The target was a Mor transcription activator domain-containing protein from Gammaproteobacteria, with the sequence: MAHQYDTQLLPESIRELIDVVGLQAALAIVEERGGVRLFVPKIYKPDHWLCKLIGTDPAAKLIAYYGGEEIEISRCAAALNAVKEHQIANSDASNSELARQYGYTERGIRKLRRRVEERDGINTSQIGLFD

The starting design was an 80-residue minibinder: MNEDLVRLARLYARGEISKEELERELRRLVERGEIDPDRALRELRSRLKYIKGRVPDEEFDAYAMIYPIIAQIAKERERQ

This is the structural model for those sequences.
Amino acid sequence: MAHQYDTQLLPESIRELIDVVGLQAALAIVEERGGVRLFVPKIYKPDHWLCKLIGTDPAAKLIAYYGGEEIEISRCAAALNAVKEHQIANSDASNSELARQYGYTERGIRKLRRRVEERDGINTSQIGLFD
Amino acid sequence: MNEDLVRLARLYARGEISKEELERELRRLVERGEIDPDRALRELRSRLKYIKGRVPDEEFDAYAMIYPIIAQIAKERERQ
């Protein structure tokens, strides 16, 4: 089944990372280590900086999948953040639920939804459709 | 992969045992020599890579949870 959001423009290594740890955790990693190689430890330690950065559950998945490996982290934070915003804006969850989940205010979610709609509508207007 | 480990993963994925019960049973298997922790970690890694995108999230998450538990057990056995 096709994904609701298209991530095909992201590097394959980042798409795989998203599949393993989730979009929000992947974005945090890219923001922290974009442009460098990340060595993933073999052993899970709750106080490890990865656990503090992305949480214990995503860190456990990262270590289980990549432990002992070195991952190249592409500089793609802007693209990844755009994917995140698109997913938030197109979510069926309430603004209150999204605000709580992502650390925004409800007003912030409403502004984000409007910004994404204008961005997508601008692309449609470039094709020559207006409403 | 050890059949008891697979069974525990399925029970945990179904919510039939808690994380604490899972950890207790995994410790028992290692202490009895029924699983070798280093081999289990390698097999878990291979399994996770194979099942990614092919199984329900609950099953993937169960194996991903088992990995750090066994890694911790292995670390404790190497202590002085």

The site centred on the target's Ala64 and Tyr65, flanked by acidic Glu16, Asp19 and Glu69, basic Lys61 and a loop carrying Tyr44. The binder met it with helices 3 and 4 and the loop between them. All structures and binding effects described here were computed, not measured.

The first candidate changed the binder's loop residue Lys52 to Leu and its Ala64, in helix 4, to Glu, for a large predicted loss. No reliable pose emerged. Leucine could not keep the lysine's salt bridge to target Asp19, which may have contributed.

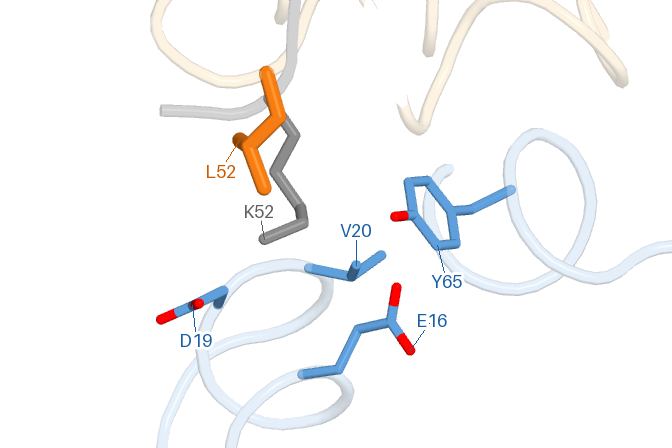
Lys52 to Leu, overlaid on the earlier pose near target Asp19 and Tyr65, with the old side chain gray, the new orange and target residues blue. Only one of the repeated predictions is pictured each time, with dashes for its possible hydrogen bonds; the text follows the consensus of the predictions, so the two can differ.

Swapping Lys52 to Arg and Lys75 to Tyr was predicted to be beneficial, and this candidate became the current lead. Arginine's broad charged group bridged target Glu12 and Glu16 as well as Asp19, and hydrogen-bonded to Tyr65. Binder Tyr75, in helix 4, made no steady contact, so the arginine seemed the likelier cause, though it was not isolated.

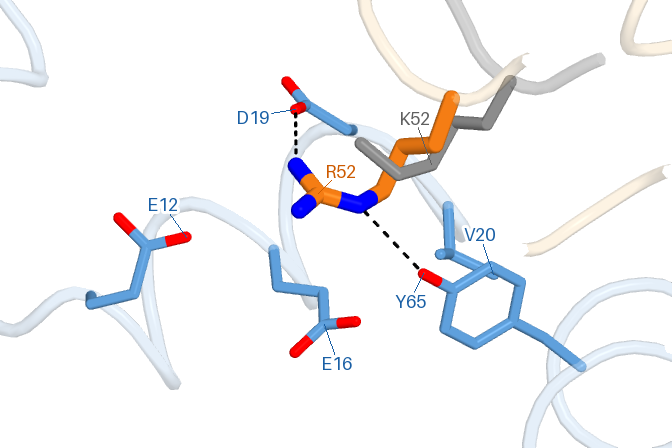
Lys52 to Arg, with target Glu12, Glu16, Asp19 and Tyr65.

Lys49 to Glu, Arg52 to Lys and Pro68 to Glu together gave a predicted loss. The binder docked differently. Its Glu68 paired with target Arg33, but position 49, in helix 3, lost its bridge to target Glu69 and put an acid beside Glu70, probably a repulsive pairing.

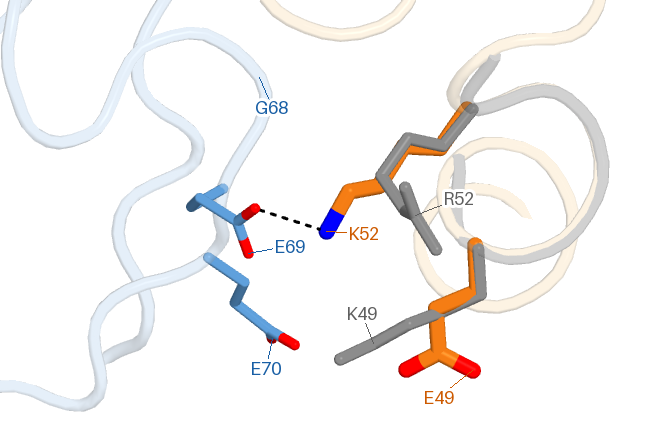
Arg52 to Lys and Lys49 to Glu near target Glu69 and Glu70, with the old binder overlaid on the new pose.

Leu48 to Trp, Asp61 to Gln and Ala64 to Val were predicted to be neutral as a set and were not kept. In helix 3, tryptophan preserved the packing against target Ala64 and Tyr65 and added a backbone hydrogen bond. The lost salt bridge from binder Asp61 to target Lys61 may have offset that.

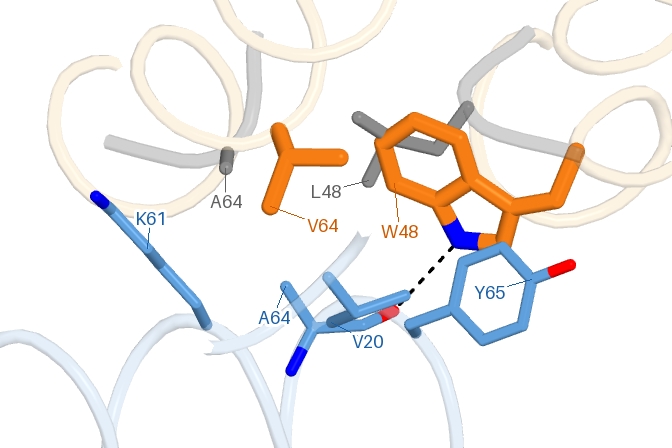
Leu48 to Trp and Ala64 to Val, with target Lys61, Ala64 and Tyr65.

A candidate with Arg52 to Tyr and Pro68 to Leu was far inferior by the score. Leucine reached more of the target helix, touching Ala60, Ile63 and Ala64. Tyrosine lay where arginine had but formed no salt bridges, suggesting that this acidic patch needed charge as well as packing.

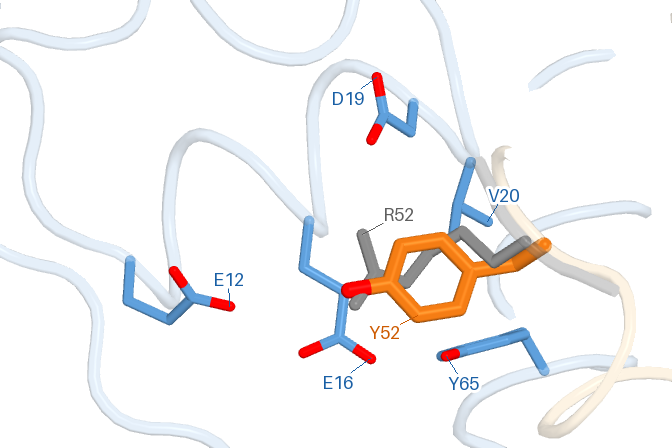
Arg52 to Tyr, with target Glu12, Glu16 and Asp19.

Changing the binder's Glu16 to Gly, Lys49 to Asp and Phe60 to Tyr brought a large predicted loss. The glycine lay outside the interface. The pose shifted, Asp49 lacked the lysine's bonds to target Glu69 and the Tyr65 backbone, and position 60, in helix 4, left target Val20.

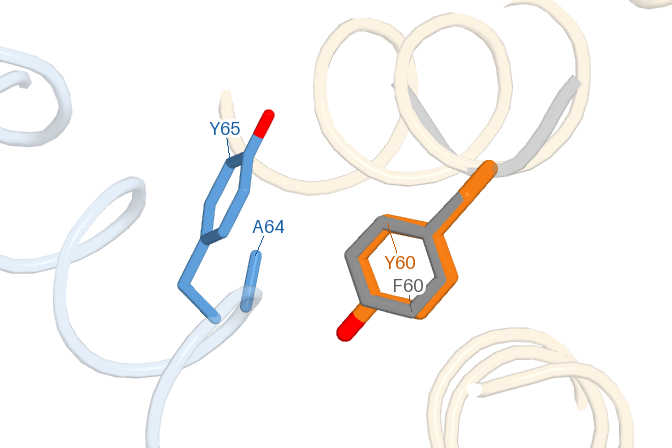
Phe60 to Tyr near target Ala64 and Tyr65, with the old binder overlaid on the new pose.

Leu48 to Gln with Phe60 to Tyr was predicted to be strongly deleterious. Glutamine lost leucine's contact with target Tyr65, and the new tyrosine only grazed target Val20 and Tyr65, where phenylalanine had rested. Both swaps added polarity to what appeared to be a hydrophobic contact.

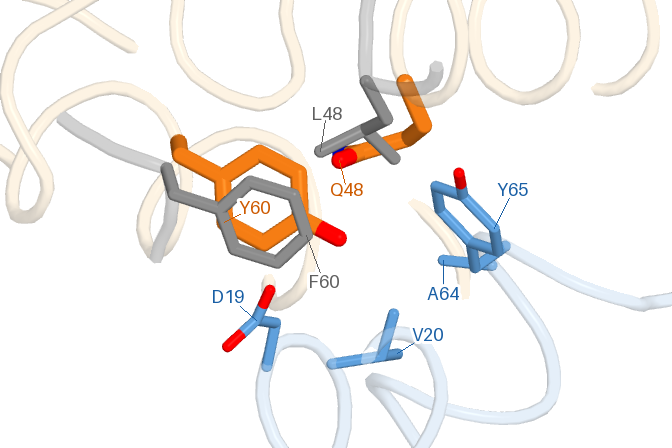
Leu48 to Gln and Phe60 to Tyr, with target Val20, Ala64 and Tyr65.

The pairing of Ser46 to Asp with Arg52 to Lys was inferior by the score. Of the target acids, lysine bridged only Asp19, while binder position 46 made no steady contact either way. The reduced pairing, the added negative charge or both may have been responsible.

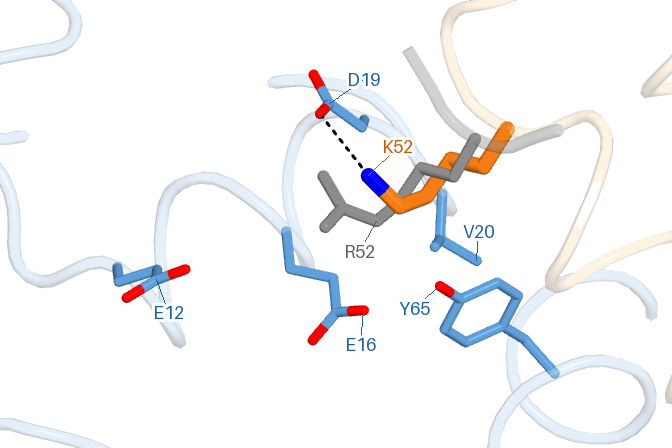
Arg52 to Lys, with target Glu12, Glu16 and Asp19.

Ala64 to Leu and Met65 to Gln, neighbours in helix 4, produced a predicted gain and entered the current lead. The longer leucine reached target Val20 while staying against Lys61. Where methionine had only brushed target Asp57, glutamine's amide hydrogen-bonded to both Asp57 and Lys61. Either swap could have helped.

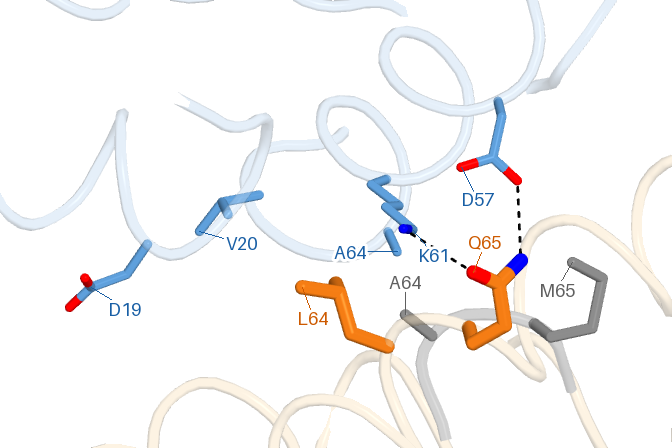
Ala64 to Leu and Met65 to Gln, with target Val20, Asp57 and Lys61.

Arg45 to Glu, Lys49 to Asp and Leu64 to Met caused a large predicted loss, with no dependable pose. In the current lead, Arg45 in helix 3 bonded to the backbone of target Lys42, and Lys49 paired with target Glu69. Acids could presumably do neither job.

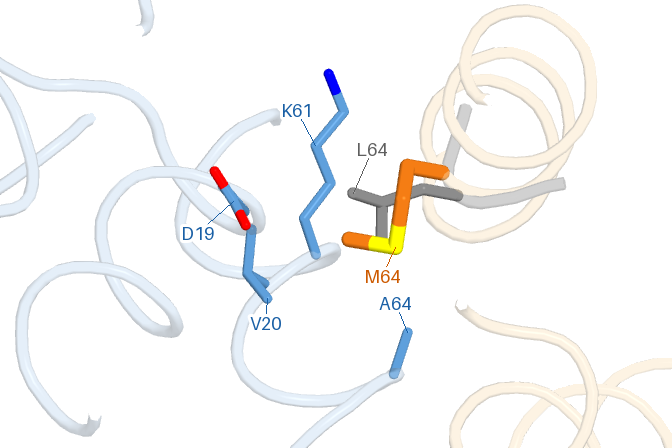
Leu64 to Met, overlaid on the earlier pose near target Val20 and Lys61.

The candidate carrying Lys49 to Asp, Gln65 to Glu and Tyr75 to Lys was far inferior by the score and could not be placed reliably. The new acids would have faced target Glu69 and Asp57, inviting repulsion. Binder Tyr75, which by then lay against target Tyr44, Lys45 and Pro46, was also gone.

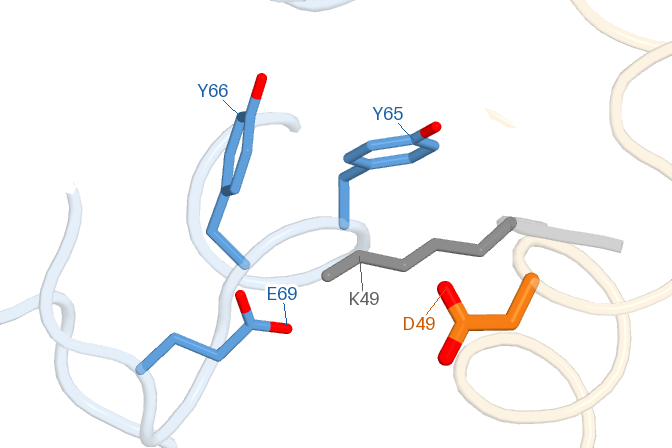
Lys49 to Asp, overlaid on the earlier pose near target Tyr65 and Glu69.

Arg47 to Leu, Arg52 to Lys and Pro68 to Ala were jointly predicted to be beneficial, and all passed into the current lead. Leu47 had no steady target contact, Lys52 bridged only target Asp19, and Ala68 merely skimmed the surface. Elsewhere, binder Lys49 regained its bond to the target's Tyr65 backbone, and Phe60 its contact with target Val20. The contacts at the swapped positions did not explain the gain.

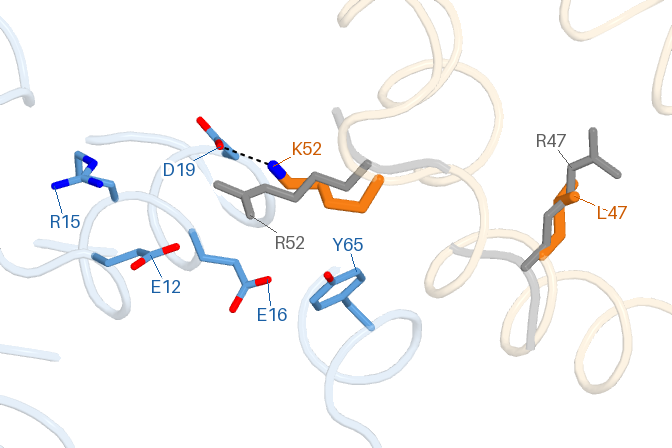
Arg52 to Lys and Arg47 to Leu, with target Glu12, Glu16 and Asp19.

With Lys49 to His, Lys52 to Gln and Gln72 to Asn, the predicted loss was large. Some packing survived, but the salt bridges to target Glu69 and Asp19 did not, and the shorter Asn72 in helix 4 lost the hydrogen bond to target Tyr44. Packing apparently could not replace these polar links.

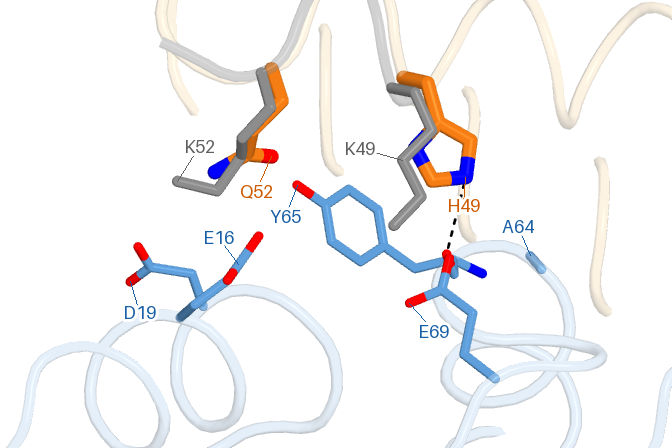
Lys52 to Gln and Lys49 to His, with target Asp19, Tyr65 and Glu69.

Gln65 to Tyr plus Ala71 to Phe was predicted to be strongly deleterious and left the pose uncertain. Glutamine had bonded to target Asp57 and Lys61, and alanine had sat against target Tyr44. Aromatic rings may have been too bulky for these helix 4 positions.

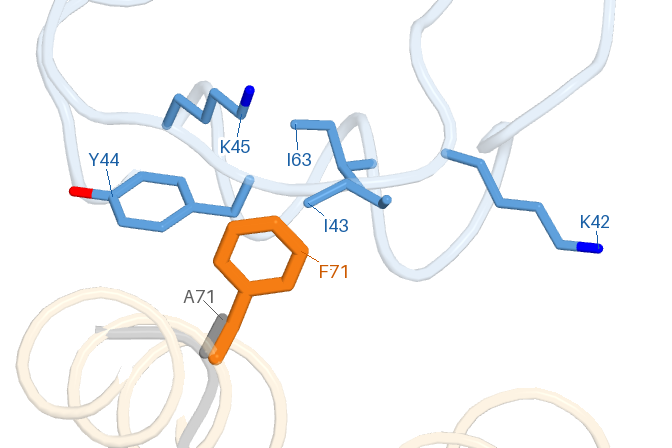
Ala71 to Phe, overlaid on the earlier pose near target Tyr44 and Ile63.

Combining Lys52 to Val, Phe60 to Met and Tyr67 to Leu gave a predicted loss. In a shifted pose, valine had no charge for target Asp19, methionine lost the ring's packing against target Val20 and Tyr65, and position 67 traded target Ile63 for Tyr65. Their effects could not be separated.

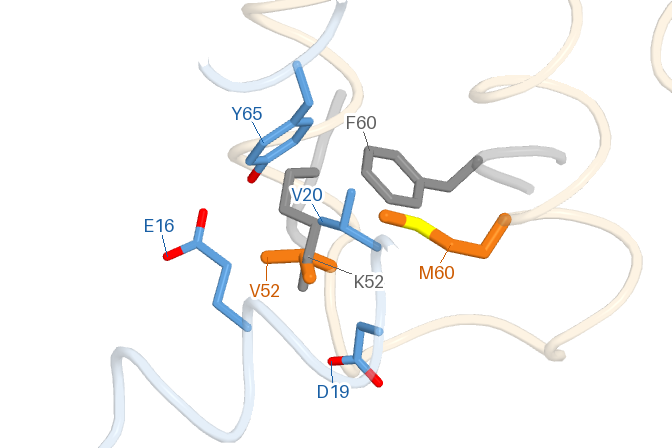
Lys52 to Val and Phe60 to Met, with target Asp19, Val20 and Tyr65.

Lys49 to Leu, Leu64 to His and Ala68 to Arg made a candidate far inferior by the score, with no trustworthy pose. Leucine could not bridge target Glu69, histidine probably suited target Val20 less well, and arginine would have brought bulk and like charge near target Lys61.

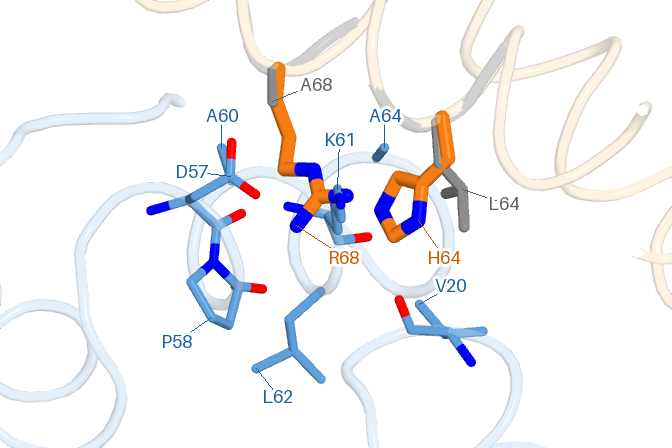
Leu64 to His and Ala68 to Arg, overlaid on the earlier pose near target Val20, Ala60 and Lys61.

Swapping Lys49 to Met and Ala68 to Tyr led to a large predicted loss and an unresolved pose. Methionine offered roughly lysine's length without its charge for target Glu69, while tyrosine may have crowded the target helix around Ala60.

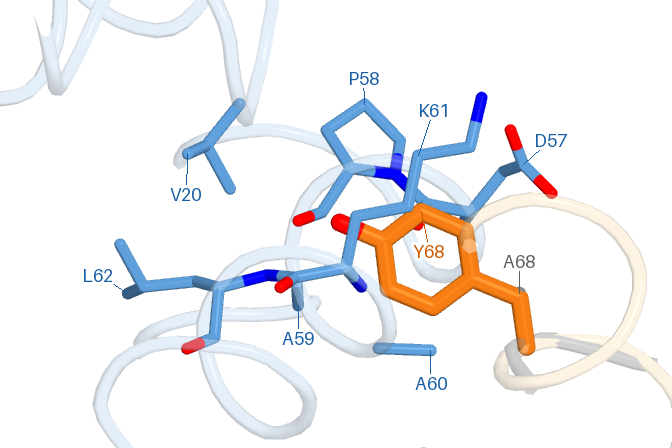
Ala68 to Tyr, overlaid on the earlier pose near target Asp57, Ala60 and Lys61.

Arg45 to Asp with Gln72 to Ile was predicted to be strongly deleterious, and no convincing complex formed. Both swaps removed hydrogen-bond donors, a plausible cause: arginine had bonded to the backbone of target Lys42 and Ile63, and glutamine to target Tyr44.

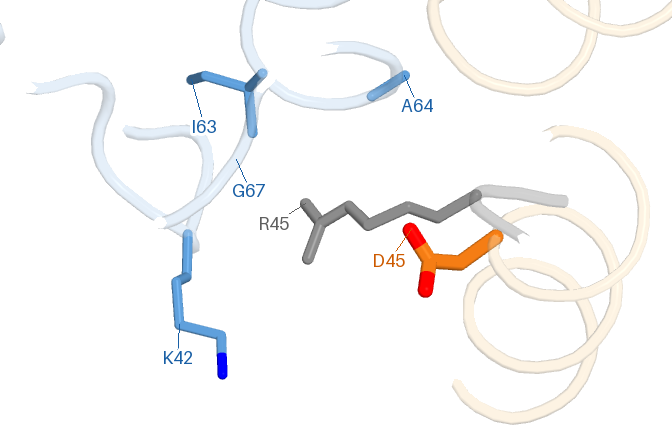
Arg45 to Asp, with target Lys42 and Ile63.

For Tyr67 to Gln and Ala68 to Tyr, the result was a large predicted loss, without a reliable pose. The ring covering target Ile63 and Ala64 was removed, and a new one appeared where there was probably little room.

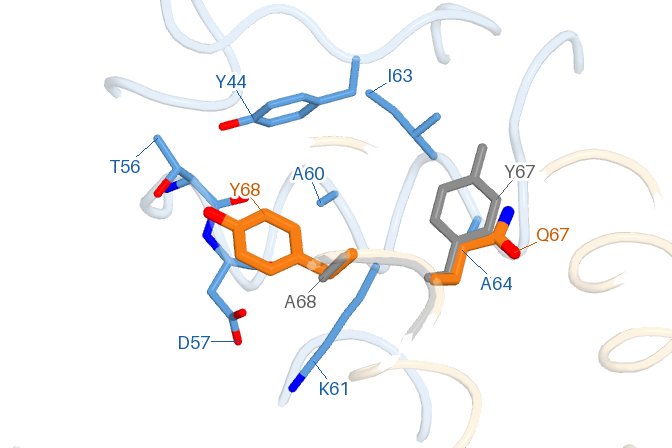
Tyr67 to Gln and Ala68 to Tyr, overlaid on the earlier pose near target Ala60, Ile63 and Ala64.

The best design carried Arg47 to Leu, Ala64 to Leu, Met65 to Gln, Pro68 to Ala and Lys75 to Tyr, with position 52 back at lysine. It was far superior to the start by the score, with a confidently predicted interface. Its sequence was: MNEDLVRLARLYARGEISKEELERELRRLVERGEIDPDRALRELRSLLKYIKGRVPDEEFDAYLQIYAIIAQIAYERERQ

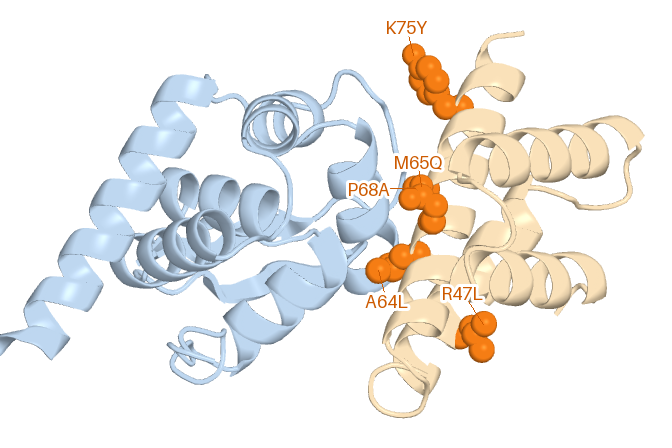
The final complex, with the target pale blue, the binder pale orange and side chains that differ from the start as orange spheres.

The predictions favored positive charge facing the target's acids: binder Lys49 for target Glu69, and Lys or Arg at 52 for target Asp19. They favored hydrophobic or aromatic side chains at binder positions 48, 60, 64 and 67, covering target Val20, Ile63, Ala64 and Tyr65. Around that core, binder Arg45 hydrogen-bonded to the target backbone, Gln65 to target Asp57 and Lys61, and Gln72 to target Tyr44, against which binder Tyr75 also rested.

Because every candidate combined swaps, these preferences remained inferences. The predictions disfavored acids at binder positions 45, 49 and 65, uncharged residues at 49 and 52, added polarity such as Gln48 or Tyr60, and bulky side chains at 68 and 71, both alanine in the best design.